A tyrosine on one helix of a DUF4145 domain-containing protein from Corallococcus sits where all three binding loops of a 125-residue nanobody meet. Around it, the target offers a mixture of hydrophobic side chains, charges and exposed backbone. Every structure and binding effect described here is computed, not measured.

The target sequence: MSAEHRPLSLTATPSWSRPAWVGDLPPRIQGMLTDVYALADKGPSPLGMAGLRMLLEQVVRDGVGVDVSLRRGLNELHNGGFITAHQRERLMNVITYGNAAVHEGASVSVEDFRYLLMSIEHLLLGYFVLRPSALGLPQNKAEQAPRLSATP

The starting nanobody: QVQLVESGGGSVQAGGSLRLSCAASGRTDSLNAMAWFRQAPGKERENVAVIELLVGRTYYAESVKGRFTISRDNAKNTVYLQMNSLKPEDTAVYYCAARPRGSSGSRPPESFAYWGQGTQVTVSS

Here is the predicted structure of the unmutated complex.
């Protein structure tokens, strides 16, 4: 054997880098995501999967409404132009596997968990952190003189 | 970081119409909702209408359903309140308000962090 086999959980754990922008999330969302990372350090788990679903739920409740199913909420975000069809498809998997984790204790492979986590990270980044106004750009032209709007 | 400026208030006879405007400026892409509230003398401020900015859902107080319409001009960061079939009981100061994304799960009006100065609407009998 060319190399001594290391447990896969050790290899998978160091690959969960925490984006620098996590500190820019609202405190409650930041806390939830931080808890998911702590769980993921030990490998994919039903609690980690349920945590991803809970984060998705927070965005849907904040952006769409409180009495809307997660699947309906994703469709509304897509129809409103906030997420693409590809994002919606990936986030639907967070619902499916998150529900299975809650009701059946199911988990997924390391690679599948990475894609689900990245799908949630992308959503949180776009919804809470990364916005055009964060660059100091003026609002649309109806509000300001053209001179300011021409300096991207 | 968001400023709201109302306009379009005034006096009108019962049965008439008015259209209020609320121009938003600043970091308006940080918002997930805009709303109209009103406060009559001696009464508590009440939510009149809400528009969810990402998805376009609208909500109305029962007292104004069928008479008032909240709408948005996507190009102008402006929200409108079309008020038809006005009644004397609609007399109030009308406030525009905006809700930032990630507001801490507070209920209205506490979830609305930004407020305009208000515009008077007076409906005569």
């Amino acid at each position: 054997m060319s190399a001594e086999h290391r447990p896969l959980s050790l290899t998978a754990t160091p690959s969960w880098s925490r984006p620098a922008w996590v500190g820019d999330l609202p405190p409650r969302i930041q806390g939830m995501l931080t808890d998911v990372y702590a769980l993921a350090d030990k490998g994919p788990s039903p609690l980690g999967m349920a945590g991803l679903r809970m984060l998705l739920e927070q965005v849907v409740r904040d952006g769409v409404g409180v009495d809307v199913s997660l699947r309906r909420g994703l469709n509304e975000l897509h129809n409103g132009g906030f997420i693409t069809a590809h994002q919606r498809e990936r986030l639907m998997n967070v619902i499916t596997y998150g529900n299975a984790a809650v009701h059946e204790g199911a988990s997924v492979s390391v690679e599948d968990f990475r894609y689900l986590l990245m799908s949630i990270e992308h959503l949180l980044l776009g919804y809470f952190v990364l916005r055009p106004s964060a660059l100091g750009l003026p609002q649309n032209k109806a509000e300001q003189a053209p001179r300011l709007s021409a300096t991207p | 970081q968001v400023q709201l400026v109302e306009s379009g208030g005034g006096s009108v006879q019962a049965g008439g119409s008015l259209r209020l405007s609320c121009a938003a400026s600043g970091r308006t892409d940080s918002l997930n909702a805009m709303a109209w509230f009103r406060q009559a003398p001696g009464k508590e401020r009440e939510n009149v209408a809400v528009i969810e900015l990402l998805v376009g859902r609208t909500y109305y107080a029962e007292s104004v359903k069928g008479r008032f319409t909240i709408s948005r001009d996507n190009a102008k960061n402006t929200v409108y309140l079309q008020m038809n079939s006005l009644k004397p009981e609609d007399t109030a100061v009308y406030y525009c308000a905006a809700r930032p994304r990630g507001s801490s799960g507070s209920r209205p009006p506490e979830s609305f962090a930004y407020w305009g100065q208000g515009t008077q609407v007076t409906v005569s009998s």

Numbering runs sequentially along each chain, without an antibody scheme. At the start, the target's Tyr127 contacts the binder's Asn32 in CDR1, Leu54 in CDR2 and Arg101 in CDR3. The target's Asp62 forms hydrogen bonds with binder Asn32 and Gly102, and its Glu76 forms a salt bridge with binder Arg57. All replacements are in the binder, each made on the best design so far.

With histidine in place of Gly26 and asparagine in place of Gly102, the interface is predicted to become much weaker. Gly26, in CDR1, has no steady target contact, while Gly102 bonds to the target's Asp62 through its backbone. The candidate cannot be placed reliably on the target, so crowding at position 102 is only a guess.

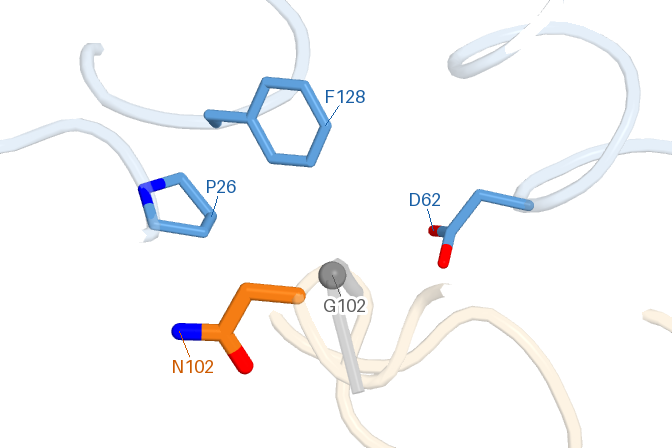
Asparagine (orange) in place of Gly102 (gray), laid onto the earlier pose, with target Pro26, Asp62 and Phe128 in blue. These views use one predicted model apiece and draw its polar contacts as dashes; the discussion ignores those that don't recur across predictions.

A candidate carrying aspartates in place of Gly26 and Ser103 has diminished predicted binding. Position 26 still makes no lasting contact, and position 103 in CDR3 still only grazes the target's Asp62. The pose shifts and CDR2 gains contacts, but bringing one acid near another may cost more than those return.

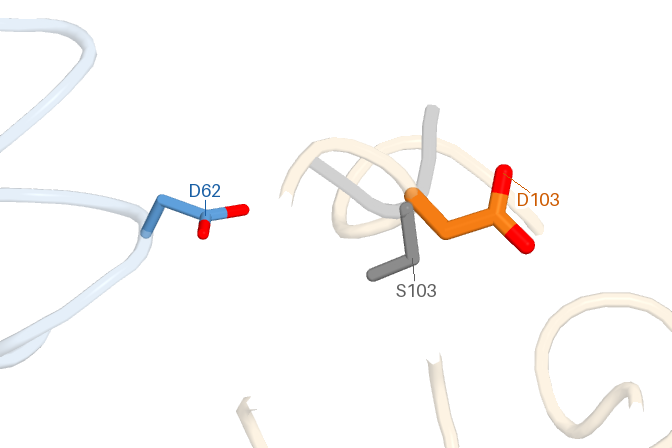
Aspartate in place of Ser103, with target Asp62.

Serine in place of Asp29 and aspartate in place of Ser30, compared with the starting design, produce about equivalent computed binding. Position 29 gives up its hydrogen bonds to the target's Ser133, while the new Asp30 forms a salt bridge with target Arg131. CDR1 seems to trade one polar attachment for another, and the starting design stays.

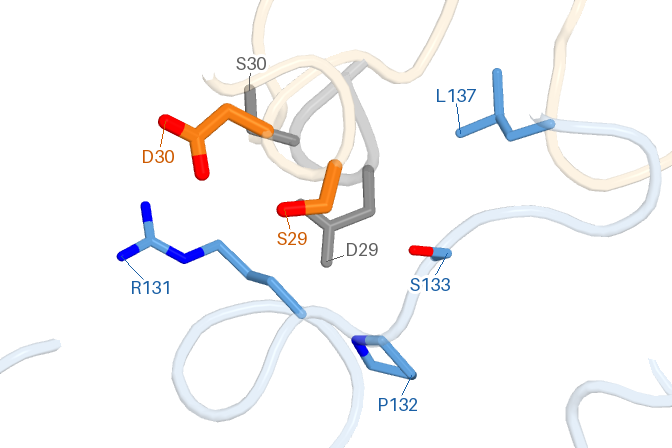
Serine in place of Asp29 and aspartate in place of Ser30, with target Arg131, Pro132 and Ser133.

With tyrosine in place of Ser30 and methionine in place of Glu52, the modelled grip is far tighter than before. Tyr30 rests against the target's Arg131, as serine did. In CDR2, glutamate hardly reached target Gly63 and Val64, whereas methionine settles onto them, plausibly because an uncharged, flexible chain suits this nonpolar patch beside Asp62. In the shifted pose, binder Tyr59 also lies against target Val66 and hydrogen-bonds to its backbone. Neither replacement can take sole credit, and both go forward in the new best design so far.

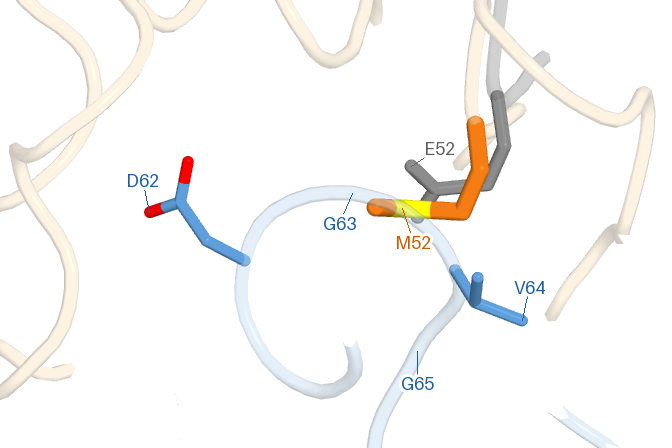
Methionine in place of Glu52, with target Asp62, Gly63, Val64 and Gly65.

With glutamate in place of Tyr30 and isoleucine in place of Val55, the interface is expected to be neither stronger nor weaker. Glutamate only skims the target's Arg131, despite their opposite charges. Isoleucine keeps valine's CDR2 contacts with target Val64, Glu76 and Leu77, suggesting room for an extra carbon. Neither replacement is kept.

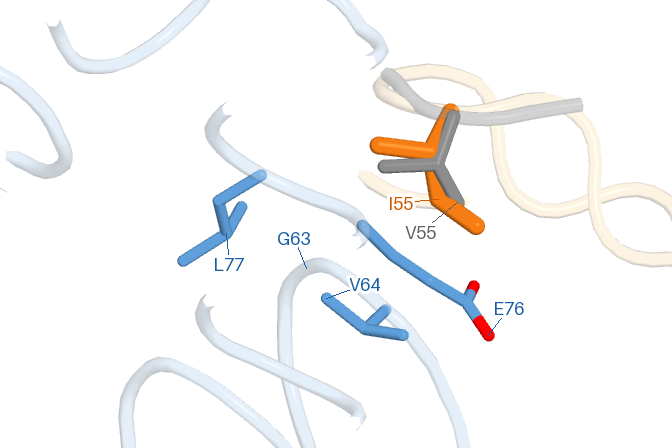
Isoleucine in place of Val55, with target Val64, Glu76 and Leu77.

Put glutamine in place of Asp29 and valine in place of Gly102, and predicted binding is greatly diminished. Glutamine loses the hydrogen bonds to the target's Ser133. Valine keeps the backbone bond to target Asp62 and adds contact with target Ile29, but the pose moves and binder Met52, Val55 and Tyr59 each lose contacts. A branched side chain here may lever CDR2 out of position.

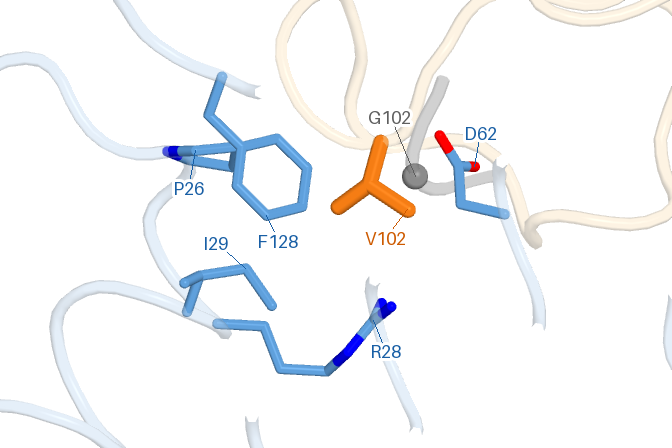
Valine in place of Gly102, the old binder laid onto the new pose, with target Ile29, Asp62 and Phe128.

Isoleucine in place of Arg57 and leucine in place of Arg101, compared with the best design so far, produce looser computed binding. Isoleucine touches the target's Glu76 but cannot form a salt bridge. Leucine trades a hydrogen bond to the backbone of target Tyr127 for wider contact, reaching Phe128 and Arg131. Binder Tyr59 also leaves target Val66, and new backbone bonds elsewhere apparently fail to compensate.

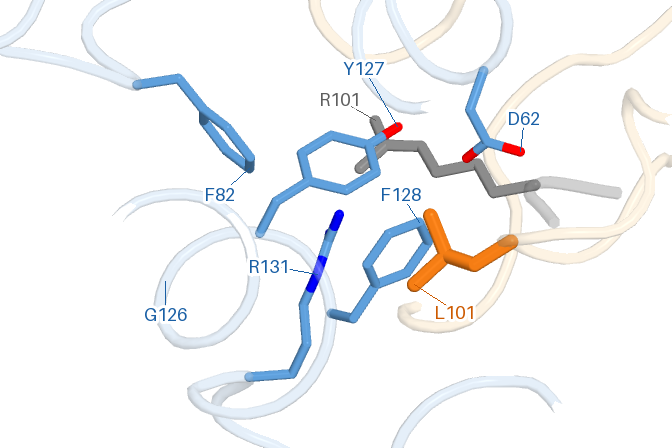
Leucine in place of Arg101, with target Tyr127, Phe128 and Arg131.

A candidate with asparagine in place of Leu54 and leucine in place of Arg101 has a predicted grip no tighter or looser than before. Asparagine stays against the target's Phe82 and swaps nonpolar contact with Tyr127 for a hydrogen bond. Leu101 makes the same contacts as in the previous candidate, which points to position 57 as the likelier cause of that loss. The best design so far is unchanged.

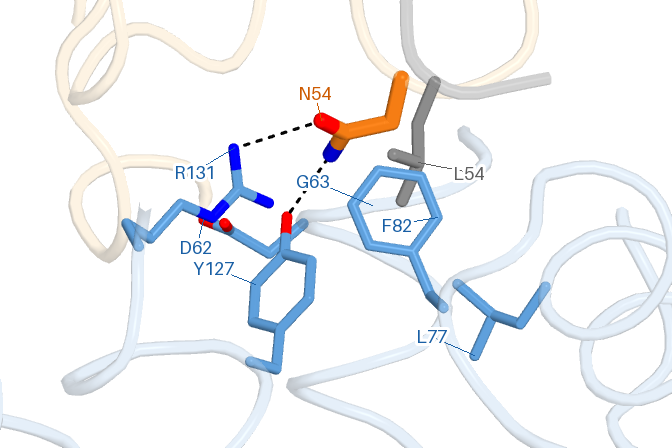
Asparagine in place of Leu54, with target Gly63, Phe82 and Tyr127.

With histidine in place of Arg101 and arginine in place of Gly105, the modelled interface becomes weaker. Histidine lies against the target's Phe128 and Arg131 but lets go of Tyr127, which both arginine and leucine touch, and that may be the difference. Farther along CDR3, Gly105 brushed the target's Arg28, whereas the like-charged arginine finds no steady partner.

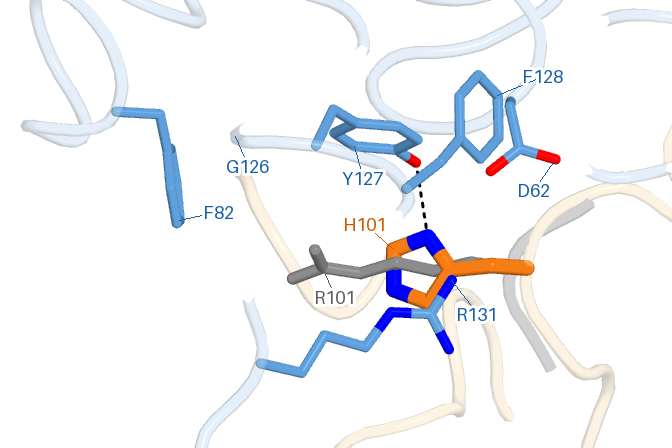
Histidine in place of Arg101, with target Tyr127, Phe128 and Arg131.

Tryptophan in place of Leu54 and lysine in place of Ser104 leave predicted binding sharply diminished. Tryptophan meets the same target residues as leucine, Phe82 and Tyr127, but the pose shifts and binder Tyr59 moves from target Val66 to Asp67. Lysine loses serine's hydrogen bond to target Arg28. Bulk in CDR2, charge repulsion in CDR3 or both could be responsible.

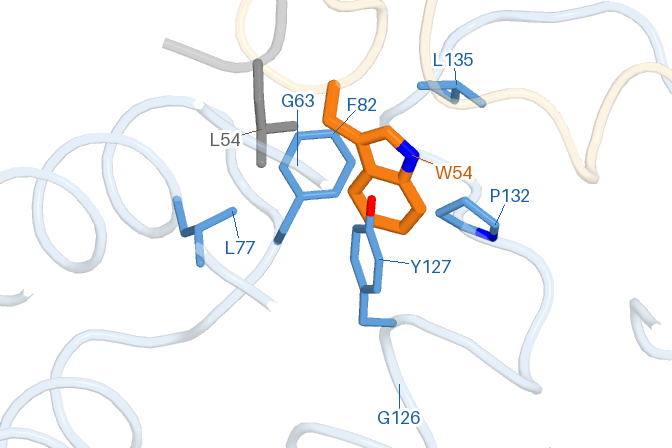
Tryptophan in place of Leu54, with target Phe82 and Tyr127.

Tyrosine in place of Arg57 and methionine in place of Arg99, set against the best design so far, produce much looser computed binding. Tyrosine looks comfortable, touching the target's Val64 and Val68 and hydrogen-bonding to its Arg72 and Glu76, yet the salt bridge is gone. In CDR3, methionine loses arginine's faint contact with target Asp62, and other CDR2 contacts thin out. Removing positive charge near these target acids is a plausible cost.

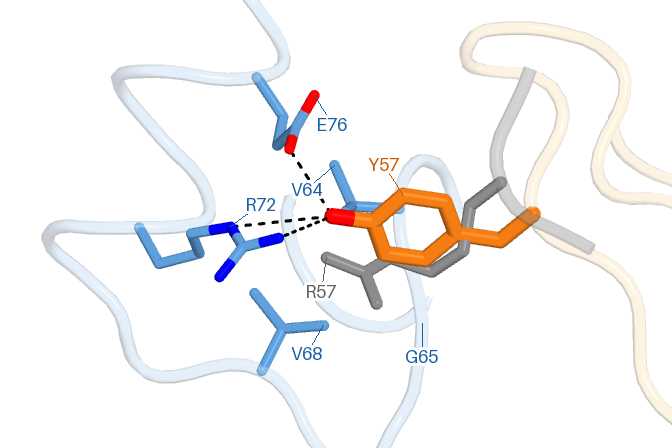
Tyrosine in place of Arg57, with target Val64, Val68, Arg72 and Glu76.

With serine in place of Asp29 and threonine in place of Arg57, the expected grip is far looser than before. Serine touches the target's Pro132 but drops the bonds to Ser133. Threonine, short and neutral, loses target Glu76 and scarcely reaches Val64, while binder Tyr59 comes off target Val66. Ser29 was tolerated earlier, albeit beside a different neighbour, so suspicion again falls on position 57.

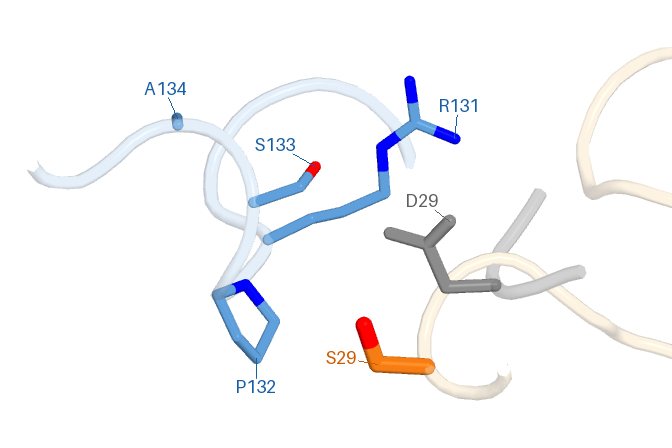
Serine in place of Asp29, with target Arg131, Pro132 and Ser133.

With leucine in place of Tyr30 and serine in place of Gly102, the interface is predicted to weaken. Leucine loses tyrosine's contact with the target's Arg131. Serine keeps the backbone bond to target Asp62 and adds contact with Pro26 and Phe128 as the pose shifts. CDR3 may need glycine's small size or backbone freedom, though the CDR1 loss could also contribute.

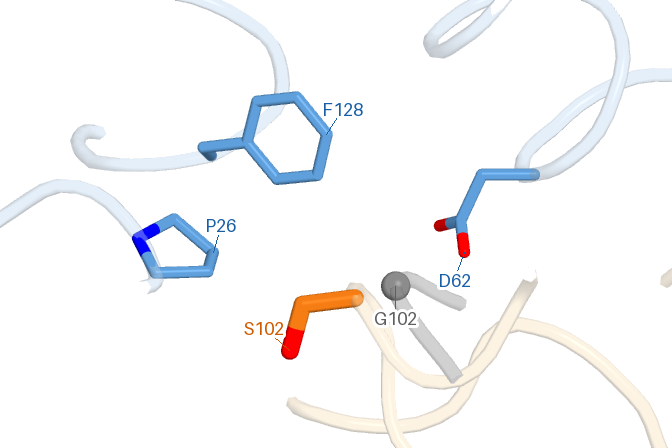
Serine in place of Gly102, with target Pro26, Asp62 and Phe128.

A candidate carrying threonine in place of Met52 and phenylalanine in place of Leu54 shows greatly diminished modelled binding. Threonine only grazes the target's Gly63 and Val64. Phenylalanine keeps target Tyr127 but exchanges Phe82 for Pro132, and binder Tyr59 loses target Val66. Shortening one side chain while enlarging another seems to unseat CDR2.

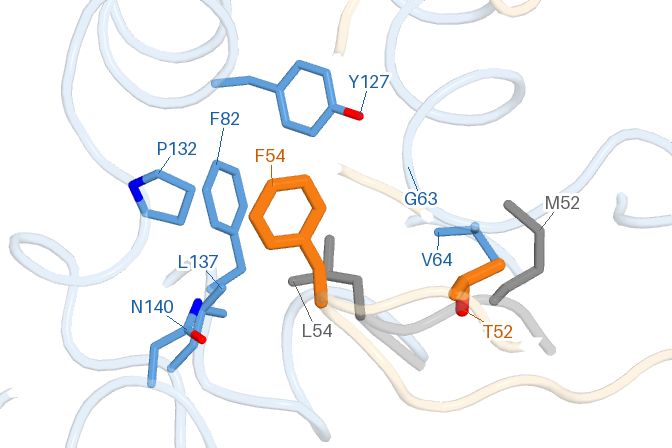
Phenylalanine in place of Leu54 and threonine in place of Met52, with target Gly63, Val64, Phe82, Tyr127 and Pro132.

Phenylalanine in place of Asp29 and lysine in place of Arg101, compared with the best design so far, produce tighter predicted binding. Phenylalanine gives up the hydrogen bonds to the target's Ser133 and lies along its Phe128, Val129, Leu130, Arg131 and Pro132, a largely hydrophobic stretch that should suit a broad ring. Lysine preserves the bond to the backbone of target Tyr127 and adds contact with Phe128. Their contributions cannot be separated, and both are carried forward.

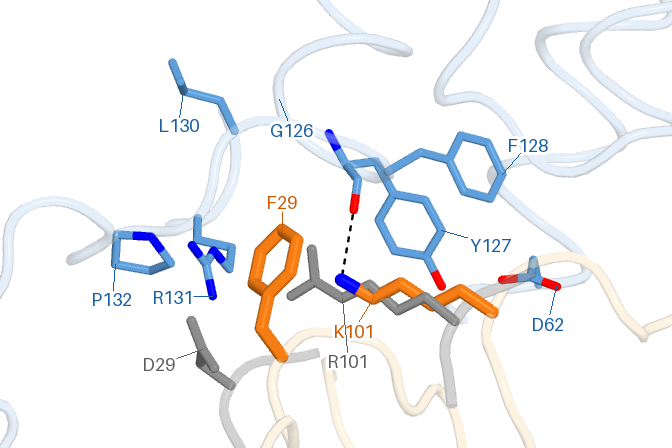
Phenylalanine in place of Asp29 and lysine in place of Arg101, with target Tyr127, Phe128, Leu130, Arg131 and Pro132.

With methionine in place of Phe29 and tyrosine in place of Asn32, the computed grip is far looser than before. No dependable pose emerges, so the new contacts are unknown. The candidate removes both the ring at position 29 and the compact amide that bonds to the side chain and backbone of the target's Asp62, and either loss could matter.

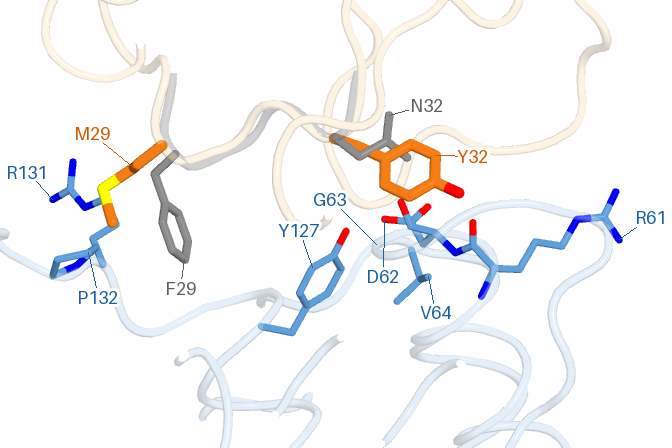
Methionine in place of Phe29 and tyrosine in place of Asn32, laid onto the earlier pose, with target Asp62, Tyr127, Arg131 and Pro132.

With leucine in place of Met52 and serine in place of Arg57, the interface is expected to become weaker. Leucine makes only glancing contact with the target's Val64 and Gly65, suggesting that reach matters here as well as hydrophobicity. Serine loses target Val68 and the salt bridge to Glu76, and binder Tyr59 again slips from target Val66.

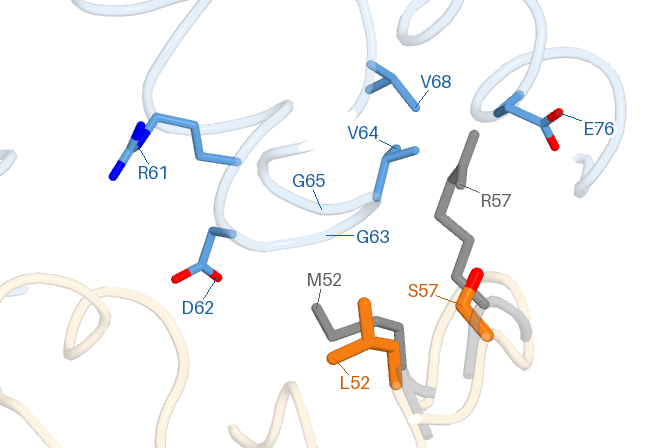
Leucine in place of Met52 and serine in place of Arg57, with target Val64, Gly65, Val68 and Glu76.

Put leucine in place of Phe29 and lysine in place of Val55, and predicted binding falls steeply. Leucine finds no lasting contact on the stretch the ring covered. Lysine leaves the target's Val64 and touches Glu76 without forming a salt bridge. In the shifted pose, binder Leu54 loses target Tyr127 and Lys101 loses its bond to that residue's backbone, so the damage appears to spread across the site.

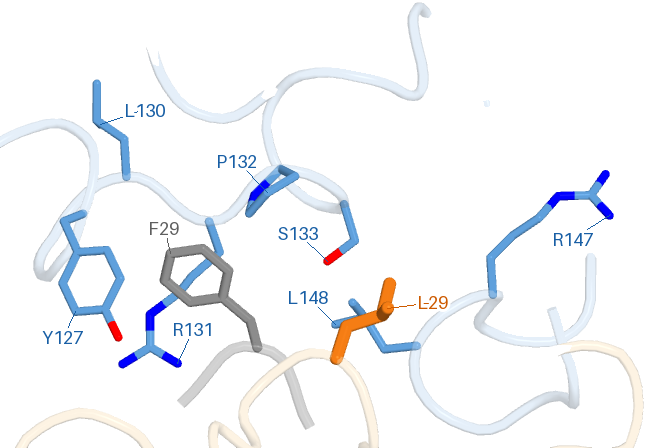
Leucine in place of Phe29, with target Tyr127, Leu130, Arg131 and Pro132.

The best design overall has phenylalanine in place of Asp29, tyrosine in place of Ser30, methionine in place of Glu52 and lysine in place of Arg101. It is predicted to bind far better than the start, with a confidently modelled interface.

Its sequence: QVQLVESGGGSVQAGGSLRLSCAASGRTFYLNAMAWFRQAPGKERENVAVIMLLVGRTYYAESVKGRFTISRDNAKNTVYLQMNSLKPEDTAVYYCAARPKGSSGSRPPESFAYWGQGTQVTVSS

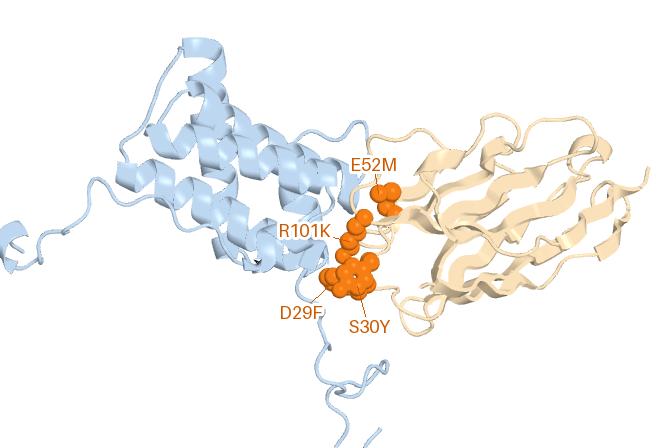
The whole final complex, with the target pale blue, the binder pale orange and side chains that differ from the start as orange spheres.

The predictions favor a binder that surrounds a polar centre with well-fitted hydrophobic side chains, although paired replacements make each position's role an inference. At the centre, they favor keeping the binder's compact Asn32 and Gly102 bonded to the target's Asp62. Binder position 101 should stay in touch with target Tyr127, as lysine, arginine and leucine do. In CDR1, an aromatic ring at 29 suits the target stretch from Phe128 to Pro132, while position 30 seems more permissive.

In CDR2, the predictions favor a long, unbranched nonpolar chain at 52 over target Val64 and Gly65, a medium-sized residue at 54 by target Phe82 and Tyr127, valine or isoleucine at 55, and arginine at 57 to pair with target Glu76. Binder Tyr59 should remain seated on target Val66, since every candidate that loses this contact is predicted to bind less well. The changes to avoid, on these predictions, are adding a side chain at 102, putting a large ring at 54, shortening the reach of 52 and removing the positive charge at 57.